Biochemist: The target is a putative bacterial pre-16S rRNA nuclease, and the binder is an antibody Fv.

Target: MATEINKSRILSIDYGSRRIGVAISDPLQILAQPLPTIQVVNLKQTLREIKKIVAERDVSKIVVGMPFHLKGTVGQTAQQVEAFIEALERRVDVPIQKWDERFSSIAAEKIIREMGKSPHRHRDKIDQIAALLILQSYLDYLNSKKKS

Starting Fv: VH: QVQLQQSDAELVKPGASVKISCKASGYNLTGHLLHWAKQKPEQGLEWIGYIYLREDDIKYNEKFKGKATLTADKSSSTAYMQLNSLTSEDSAVYFCKRREQDHWGQGTTLTVSS VL: DIQMTQSPASLSVSVGETVTITCRASENIYDNLAWYQQKQGKSPQLLVYADGDEEDGVPSRFSGSGSGTQYSLKINSLQSEDFGSYYCQHAARSSETFGGGTRLEIK

In silico complex, binder last:
Amino acid sequence: MATEINKSRILSIDYGSRRIGVAISDPLQILAQPLPTIQVVNLKQTLREIKKIVAERDVSKIVVGMPFHLKGTVGQTAQQVEAFIEALERRVDVPIQKWDERFSSIAAEKIIREMGKSPHRHRDKIDQIAALLILQSYLDYLNSKKKS
Amino acid sequence: QVQLQQSDAELVKPGASVKISCKASGYNLTGHLLHWAKQKPEQGLEWIGYIYLREDDIKYNEKFKGKATLTADKSSSTAYMQLNSLTSEDSAVYFCKRREQDHWGQGTTLTVSS
Amino acid sequence: DIQMTQSPASLSVSVGETVTITCRASENIYDNLAWYQQKQGKSPQLLVYADGDEEDGVPSRFSGSGSGTQYSLKINSLQSEDFGSYYCQHAARSSETFGGGTRLEIK
């Protein structure tokens, strides 16, 4: 008898006005994997790309990183992220969870520097790593809560 | 074809509880947000909350926490809203709705009367 | 919490007239606003979004516009089937906020 899997993949988003980092979990919600960074041409096209990922990868939840302070990158505010979340909510039929990204972005830049690379020259990789850290932090939270 | 069929109108006494049902057909209830809204005569719409079975995600408007309880039965493809400690202020038409493709139930009228 | 203030509360108008209904948000909602129509005795139906997304089958005489905190629904050349109530909604996040509504009545 096949067991119905109630869980499915969680998508994380590290929002930026020029680039959006994305990562995705396995269907059992244990481990995060990076996805290609989305280059922002305009908001509507970005939202269509995300909706396509949600449909094609059978995503059941989206996690969006929320900045409490600027992450050392210019132009990002909590209001901009809130507006993005609101626009995304109109276009997807899955829950969107806000998640603290302060330490994930700092950790992503540290990882790039430890690899001997300039954060300014590897923005796509920083966004991927930040999205991955956001998602893994959330997955770890979920798994610790279920064991309680 | 997507349809949301709600239970019949209810007449109840103050202090009682009521459970309104919303049966989904034409799609899989578990993978989609199902919202609930309240509409009193001569007043606008109020959002109550949503249920999303796949991730066990339930969210309430703060105004309705403790008043409303959202549940669902996957096997019968039916969502439920229980309203507790009823007063005349709870007399309204209640809707379930799916935002994607804008599908609404037909509404359930609740009358709370002595 | 974002408050949505809708005006006017009601209008008496004739078929063929052009109607504008306004909605003001207490803060910038970045064009995340929807307009709903509710005919008497029916459930609400989505008409248009402020950013130009539209439901299939919505007549072109309905148009949403605005930005920031000010938004409008315009109905050109009103038809008899357009009478009913209209609601704006902050079309965002699970905690959705509706305006108080505008009742459009035949004169």

Where is the site?

Structural biologist: It spans a helical face bearing Glu86, Glu89, Arg90 and Arg91, and loops around Ser60 and Asp93. H: and L: mark the antibody's heavy and light chains, each numbered sequentially; target residues have no prefix. All structures and binding effects here are computed, not measured.

Biochemist: What about H:tyrosine 50 to lysine with H:tyrosine 52 to tryptophan?

Structural biologist: H:Tyr50 grazes Pro95, while H:Tyr52 hydrogen-bonds to the Ser60 backbone and packs against Val94 and Pro95. The mutant ranks far lower. No reliable pose emerges, so the cause is unclear.

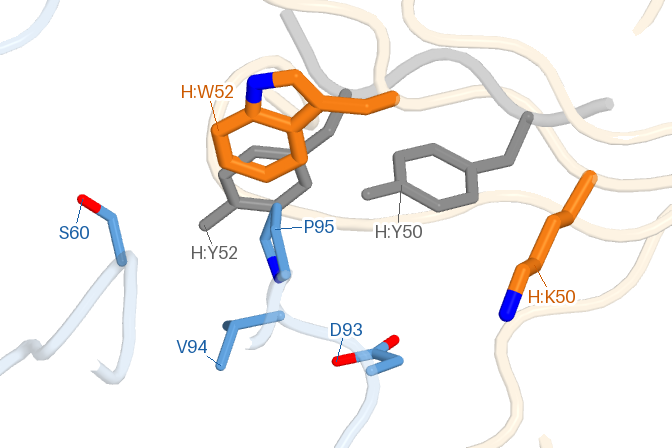
H:Tyr50 to lysine and H:Tyr52 to tryptophan near Ser60 and Pro95, with old side chains gray, new ones orange and target residues blue. These views use one predicted model apiece and draw its polar contacts as dashes; the text goes by what most predictions agree on, which may be fewer bonds.

Biochemist: And H:tyrosine 52 to lysine with L:aspartate 51 to arginine?

Structural biologist: Besides H:Tyr52's contacts, this involves L:Asp51's salt bridge to Arg91. It ranks far worse, again without a trustworthy pose. Losing the ring or facing Arg91 with a positive charge could be responsible.

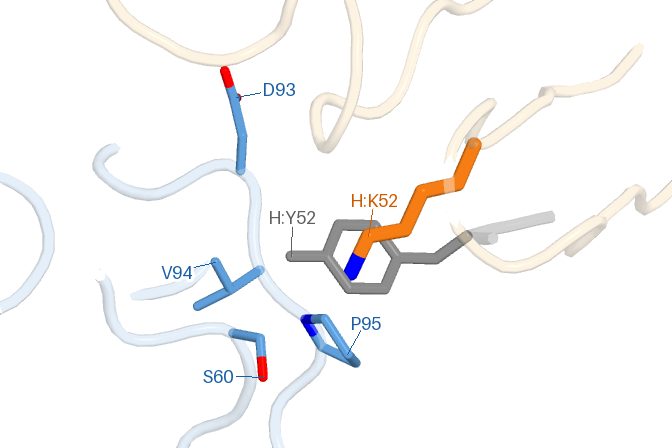
H:Tyr52 to lysine near Ser60, Val94 and Pro95.

Biochemist: H:aspartate 57 to methionine with L:aspartate 51 to phenylalanine?

Structural biologist: H:Asp57 rests on Pro95, and L:Asp51 pairs with Arg91. The ranking holds level. Methionine reaches Lys61 as well as Pro95, and phenylalanine meets Leu43, perhaps offsetting the lost salt bridge.

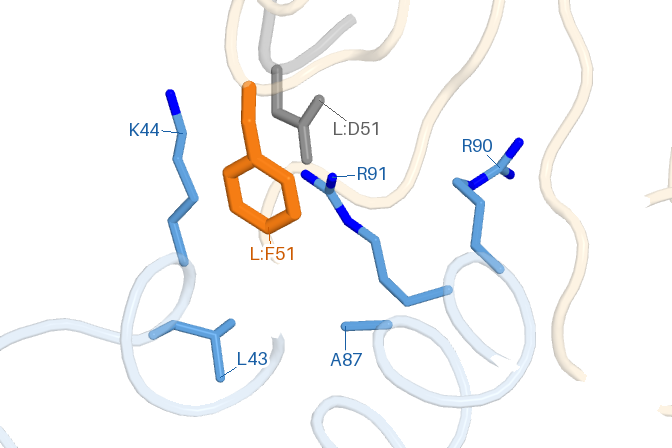
L:Asp51 to phenylalanine near Leu43 and Arg91.

Biochemist: H:leucine 33 to isoleucine with H:glutamine 101 to glutamate?

Structural biologist: H:Leu33 lies against Asp93, Val94 and Pro95; H:Gln101 has no lasting contact. This mutant ranks higher and becomes the parent sequence. Isoleucine keeps the packing and adds a backbone-to-backbone hydrogen bond with Asp93, while glutamate forms a salt bridge with Lys51. Either could explain the gain.

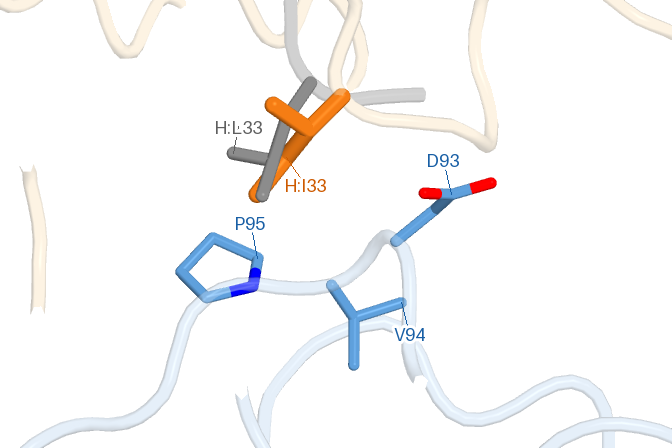
H:Leu33 to isoleucine beside Asp93, Val94 and Pro95.

Biochemist: H:isoleucine 33 to leucine with L:alanine 92 to isoleucine?

Structural biologist: H:Ile33 holds the Asp93 loop, and L:Ala92 brushes Glu86 and Glu89. The mutant is predicted to bind much more weakly. Leucine retains the backbone bond and L:Ile92 packs against Glu86, but H:Arg99 and H:Glu100 lose hydrogen bonds to Asp93, suggesting a disturbed fit.

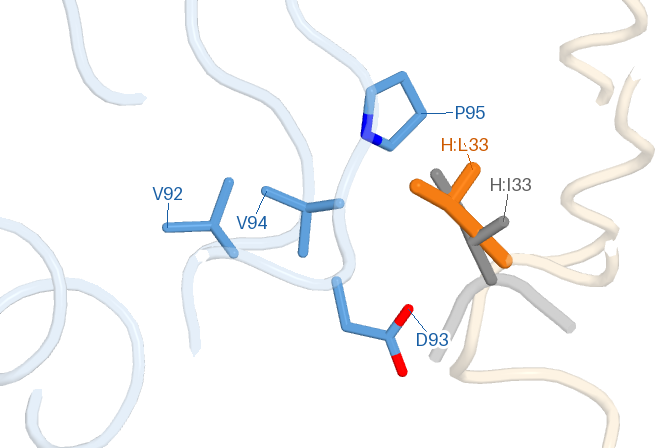
H:Ile33 to leucine beside Asp93 and Pro95.

Biochemist: H:glutamate 100 to tyrosine with L:tyrosine 49 to tryptophan?

Structural biologist: H:Glu100 touches Val92 and hydrogen-bonds with Asp93 despite their like charges; L:Tyr49 lies against Arg90 and Arg91. The pair ranks lower. The new tyrosine bonds to Lys51, but tryptophan touches only Arg90, and several backbone hydrogen bonds around Asp93 vanish, possibly outweighing the relief from repulsion.

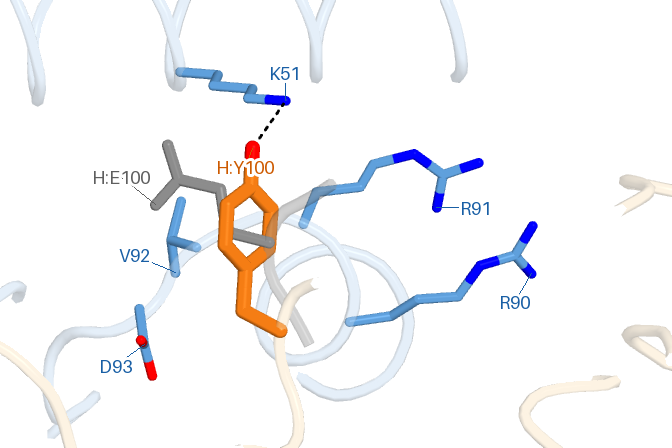
H:Glu100 to tyrosine near Lys51 and Asp93.

Biochemist: H:glutamate 55 to methionine with L:asparagine 32 to tryptophan?

Structural biologist: H:Glu55 pairs with Lys61 here, and L:Asn32 hydrogen-bonds to Glu86, Arg90 and the helix backbone. The result ranks far worse. Methionine merely rests on Lys61. Tryptophan spreads across Leu43 and the helix but keeps only the Ala83 bond, so added surface probably cannot replace that polar network.

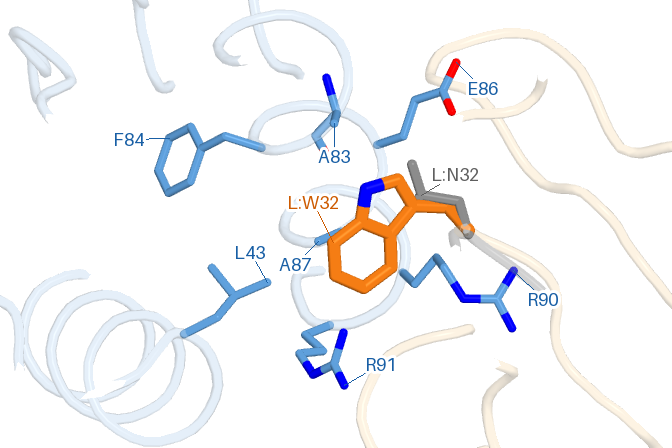
L:Asn32 to tryptophan near Ala83, Glu86 and Arg90.

Biochemist: H:tyrosine 52 to valine with H:glutamate 101 to leucine?

Structural biologist: The tyrosine contacts Ser60 and Pro95; the glutamate pairs with Lys51. This mutant ranks far lower and has no dependable pose. Neither new side chain can make its predecessor's polar bond, a plausible cause.

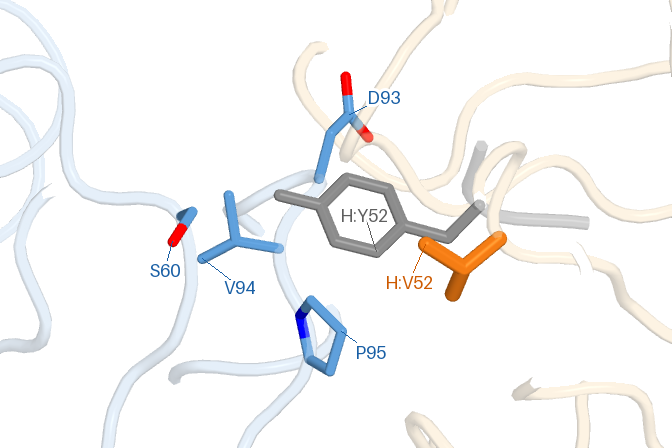
H:Tyr52 to valine near Ser60 and Pro95, with the mutant overlaid on the earlier design's pose.

Biochemist: H:arginine 99 to alanine with L:leucine 33 to isoleucine?

Structural biologist: H:Arg99 bonds to the Glu89 backbone, lies against Arg90 and bonds to Asp93 through its own backbone; L:Leu33 skims Arg90. The ranking hardly moves. Isoleucine also skims Arg90, and alanine keeps the Arg90 and Asp93 contacts, so the long side chain looks dispensable.

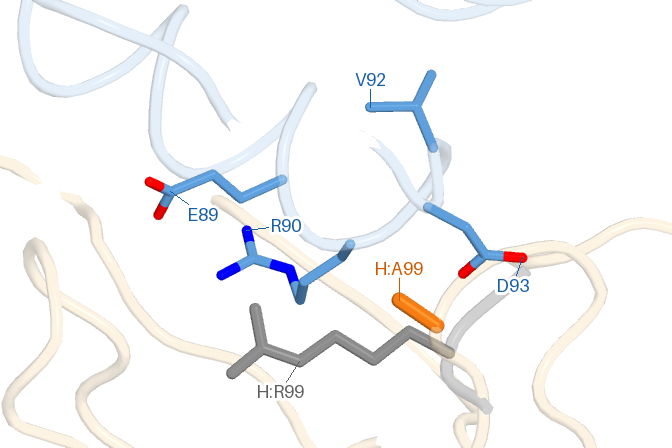
H:Arg99 to alanine near Glu89, Arg90 and Asp93.

Biochemist: H:glutamate 55 to aspartate with H:glutamate 100 to tyrosine?

Structural biologist: The originals contact Lys61 and the Asp93 loop, respectively. Together the replacements rank much worse. Aspartate preserves the Lys61 salt bridge, but tyrosine packs against Lys51 and H:Glu101 loses its bridge there. The ring may intrude on that pairing.

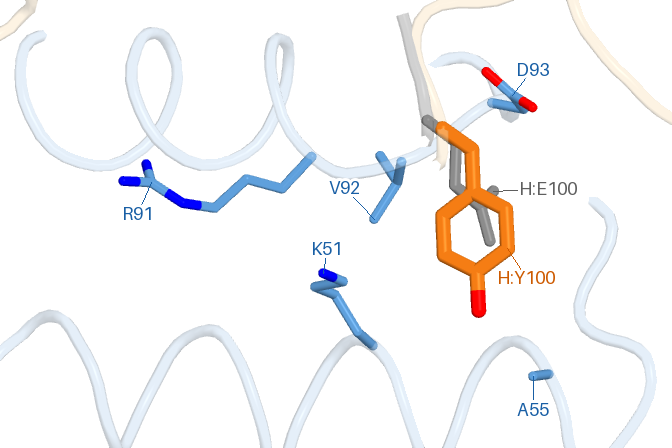
H:Glu100 to tyrosine between Lys51 and Asp93.

Biochemist: H:arginine 99 to lysine with L:tyrosine 30 to aspartate?

Structural biologist: H:Arg99 contacts Glu89, Arg90 and Asp93, while L:Tyr30 covers Ala83. Predicted binding is weaker. Lysine keeps the same contacts as the tolerated alanine, whereas aspartate scarcely reaches Ala83, making the missing ring the likelier cause.

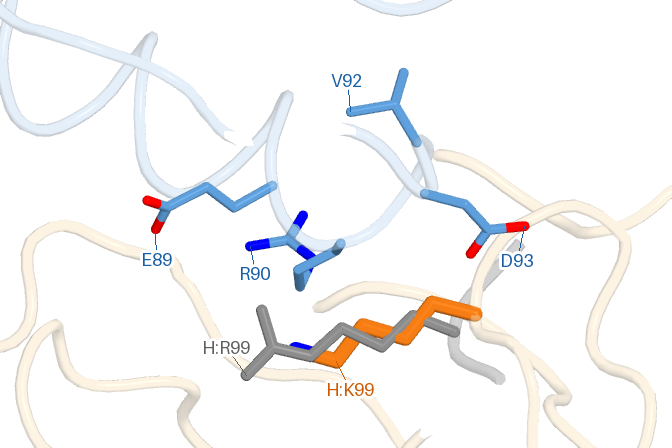
H:Arg99 to lysine near Glu89 and Arg90.

Biochemist: L:alanine 91 to glycine with L:alanine 92 to valine?

Structural biologist: L:Ala91 sits against Arg90, and L:Ala92 only grazes Glu86 and Glu89. This mutant is predicted to bind more tightly and becomes the parent sequence. Valine packs against both glutamates, glycine eases away from Arg90, and H:Arg99 gains a salt bridge to Glu89. Glycine may let valine settle in, though neither replacement is tested alone.

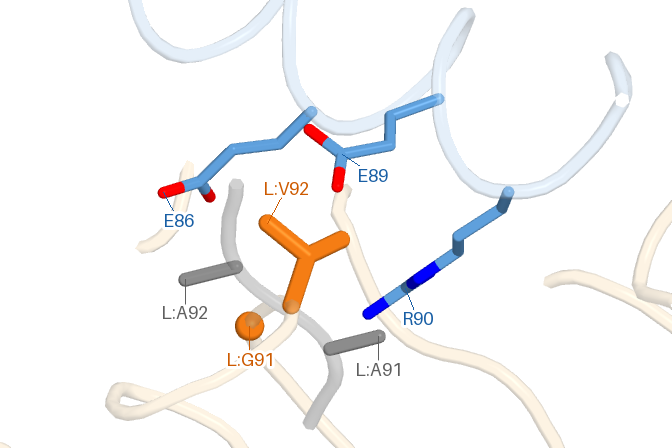
L:Ala91 to glycine and L:Ala92 to valine beside Glu86, Glu89 and Arg90.

Biochemist: H:glycine 31 to lysine with L:aspartate 31 to glutamate?

Structural biologist: The glycine brushes Asp93 and Val94; the aspartate has no persistent contact. The mutant ranks about level. Lysine only skims Asp58 and Asp93, and glutamate stays unengaged, so both positions seem peripheral.

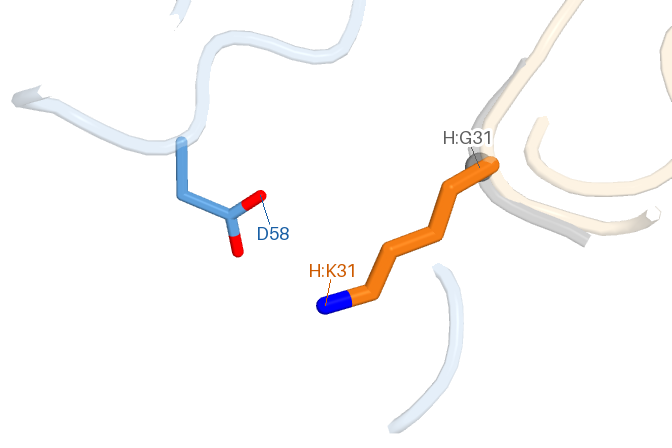
H:Gly31 to lysine near Asp58.

Biochemist: H:glutamate 55 to leucine with L:glutamate 55 to proline?

Structural biologist: H:Glu55 now hydrogen-bonds to Ser8 and Ser60, while L:Glu55 makes no regular contact. Predicted binding is essentially unchanged. Proline stays clear of the target, leucine rests on Lys61, and H:Arg54 picks up Ser8, perhaps compensating.

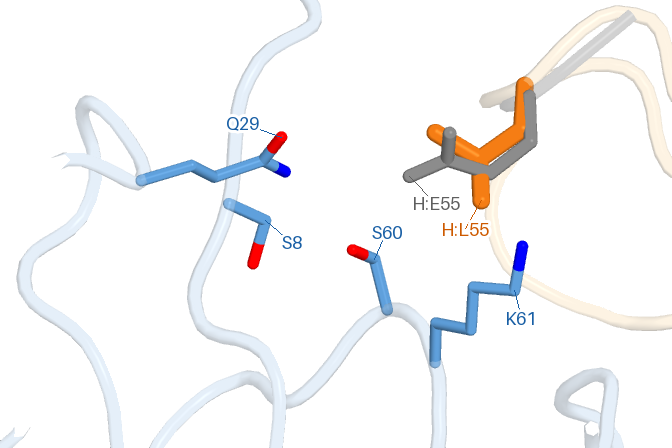
H:Glu55 to leucine near Ser8, Ser60 and Lys61.

Biochemist: H:glutamate 55 to leucine with L:aspartate 31 to glutamate?

Structural biologist: H:Glu55 bonds to those serines, and L:Asp31 is unengaged. Again the ranking is similar. Leucine meets Lys61 and L:Glu31 finds no partner, suggesting that the serine bonds are expendable.

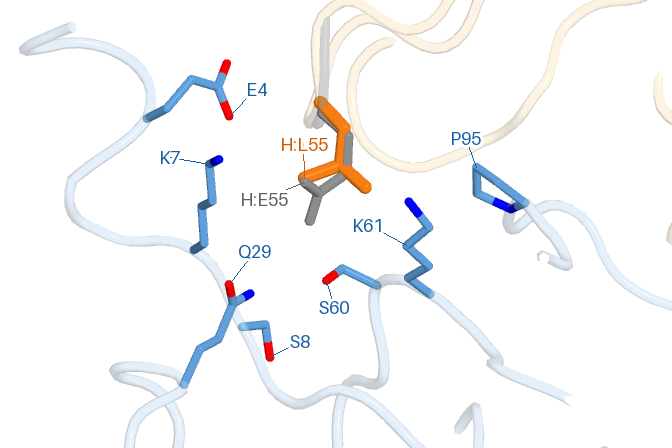
H:Glu55 to leucine near Ser60 and Lys61.

Biochemist: L:leucine 33 to aspartate with L:glycine 91 to glutamine?

Structural biologist: Both originals lightly touch Arg90, and the glycine also brushes Glu86. The mutant ranks far lower. Glutamine packs against Arg90, aspartate hardly reaches it, and the salt bridges from H:Arg99 to Glu89 and L:Asp51 to Arg91 disappear. Crowding, or charge at a normally buried position, may shift the loops.

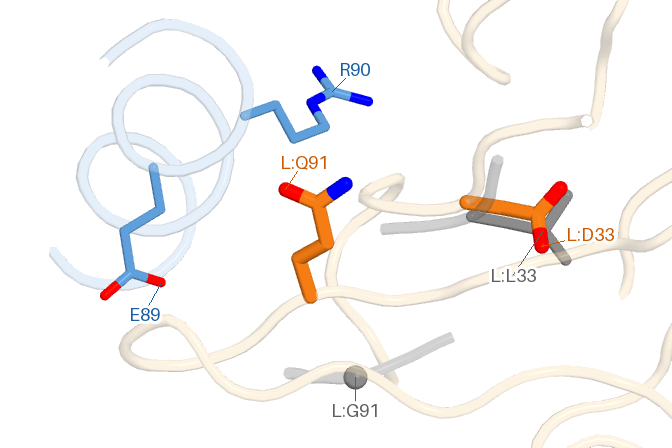
L:Leu33 to aspartate and L:Gly91 to glutamine near Glu89 and Arg90, with the old binder overlaid on the new pose.

Biochemist: Which design is best overall?

Structural biologist: The one carrying H:Ile33, H:Glu101, L:Gly91 and L:Val92. It ranks far higher than the start, with a confidently predicted interface.

Final Fv: VH: QVQLQQSDAELVKPGASVKISCKASGYNLTGHILHWAKQKPEQGLEWIGYIYLREDDIKYNEKFKGKATLTADKSSSTAYMQLNSLTSEDSAVYFCKRREEDHWGQGTTLTVSS VL: DIQMTQSPASLSVSVGETVTITCRASENIYDNLAWYQQKQGKSPQLLVYADGDEEDGVPSRFSGSGSGTQYSLKINSLQSEDFGSYYCQHGVRSSETFGGGTRLEIK

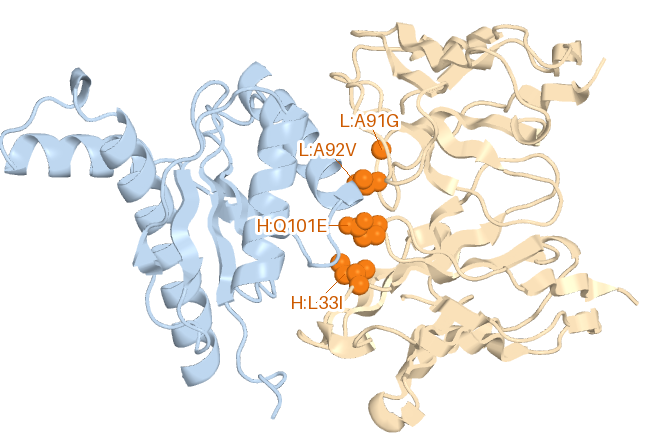
The final complex, with target pale blue, binder pale orange and changed side chains as orange spheres.

Biochemist: What does this target want from a binder?

Structural biologist: The predictions favor surrounding Asp93 with hydrogen bonds from H:His32 and the loop backbones, plus a salt bridge from H:Arg98. They favor hydrophobic H:Ile33 against Val94 and Pro95, H:Tyr52 reaching Ser60, and acidic H:Glu101 facing Lys51. Along the helix, they favor aromatic L:Tyr30 on Ala83, L:Tyr49 against the arginines, small polar L:Asn32, and compact L:Gly91 with L:Val92. H:Glu55, H:Arg99 and position 31 of either chain tolerate some change.

With the caveat that every replacement comes paired, they argue against replacing H:Tyr52, putting tyrosine at H:100, adding bulk at L:32 or L:91, and placing aspartate at L:30 or L:33.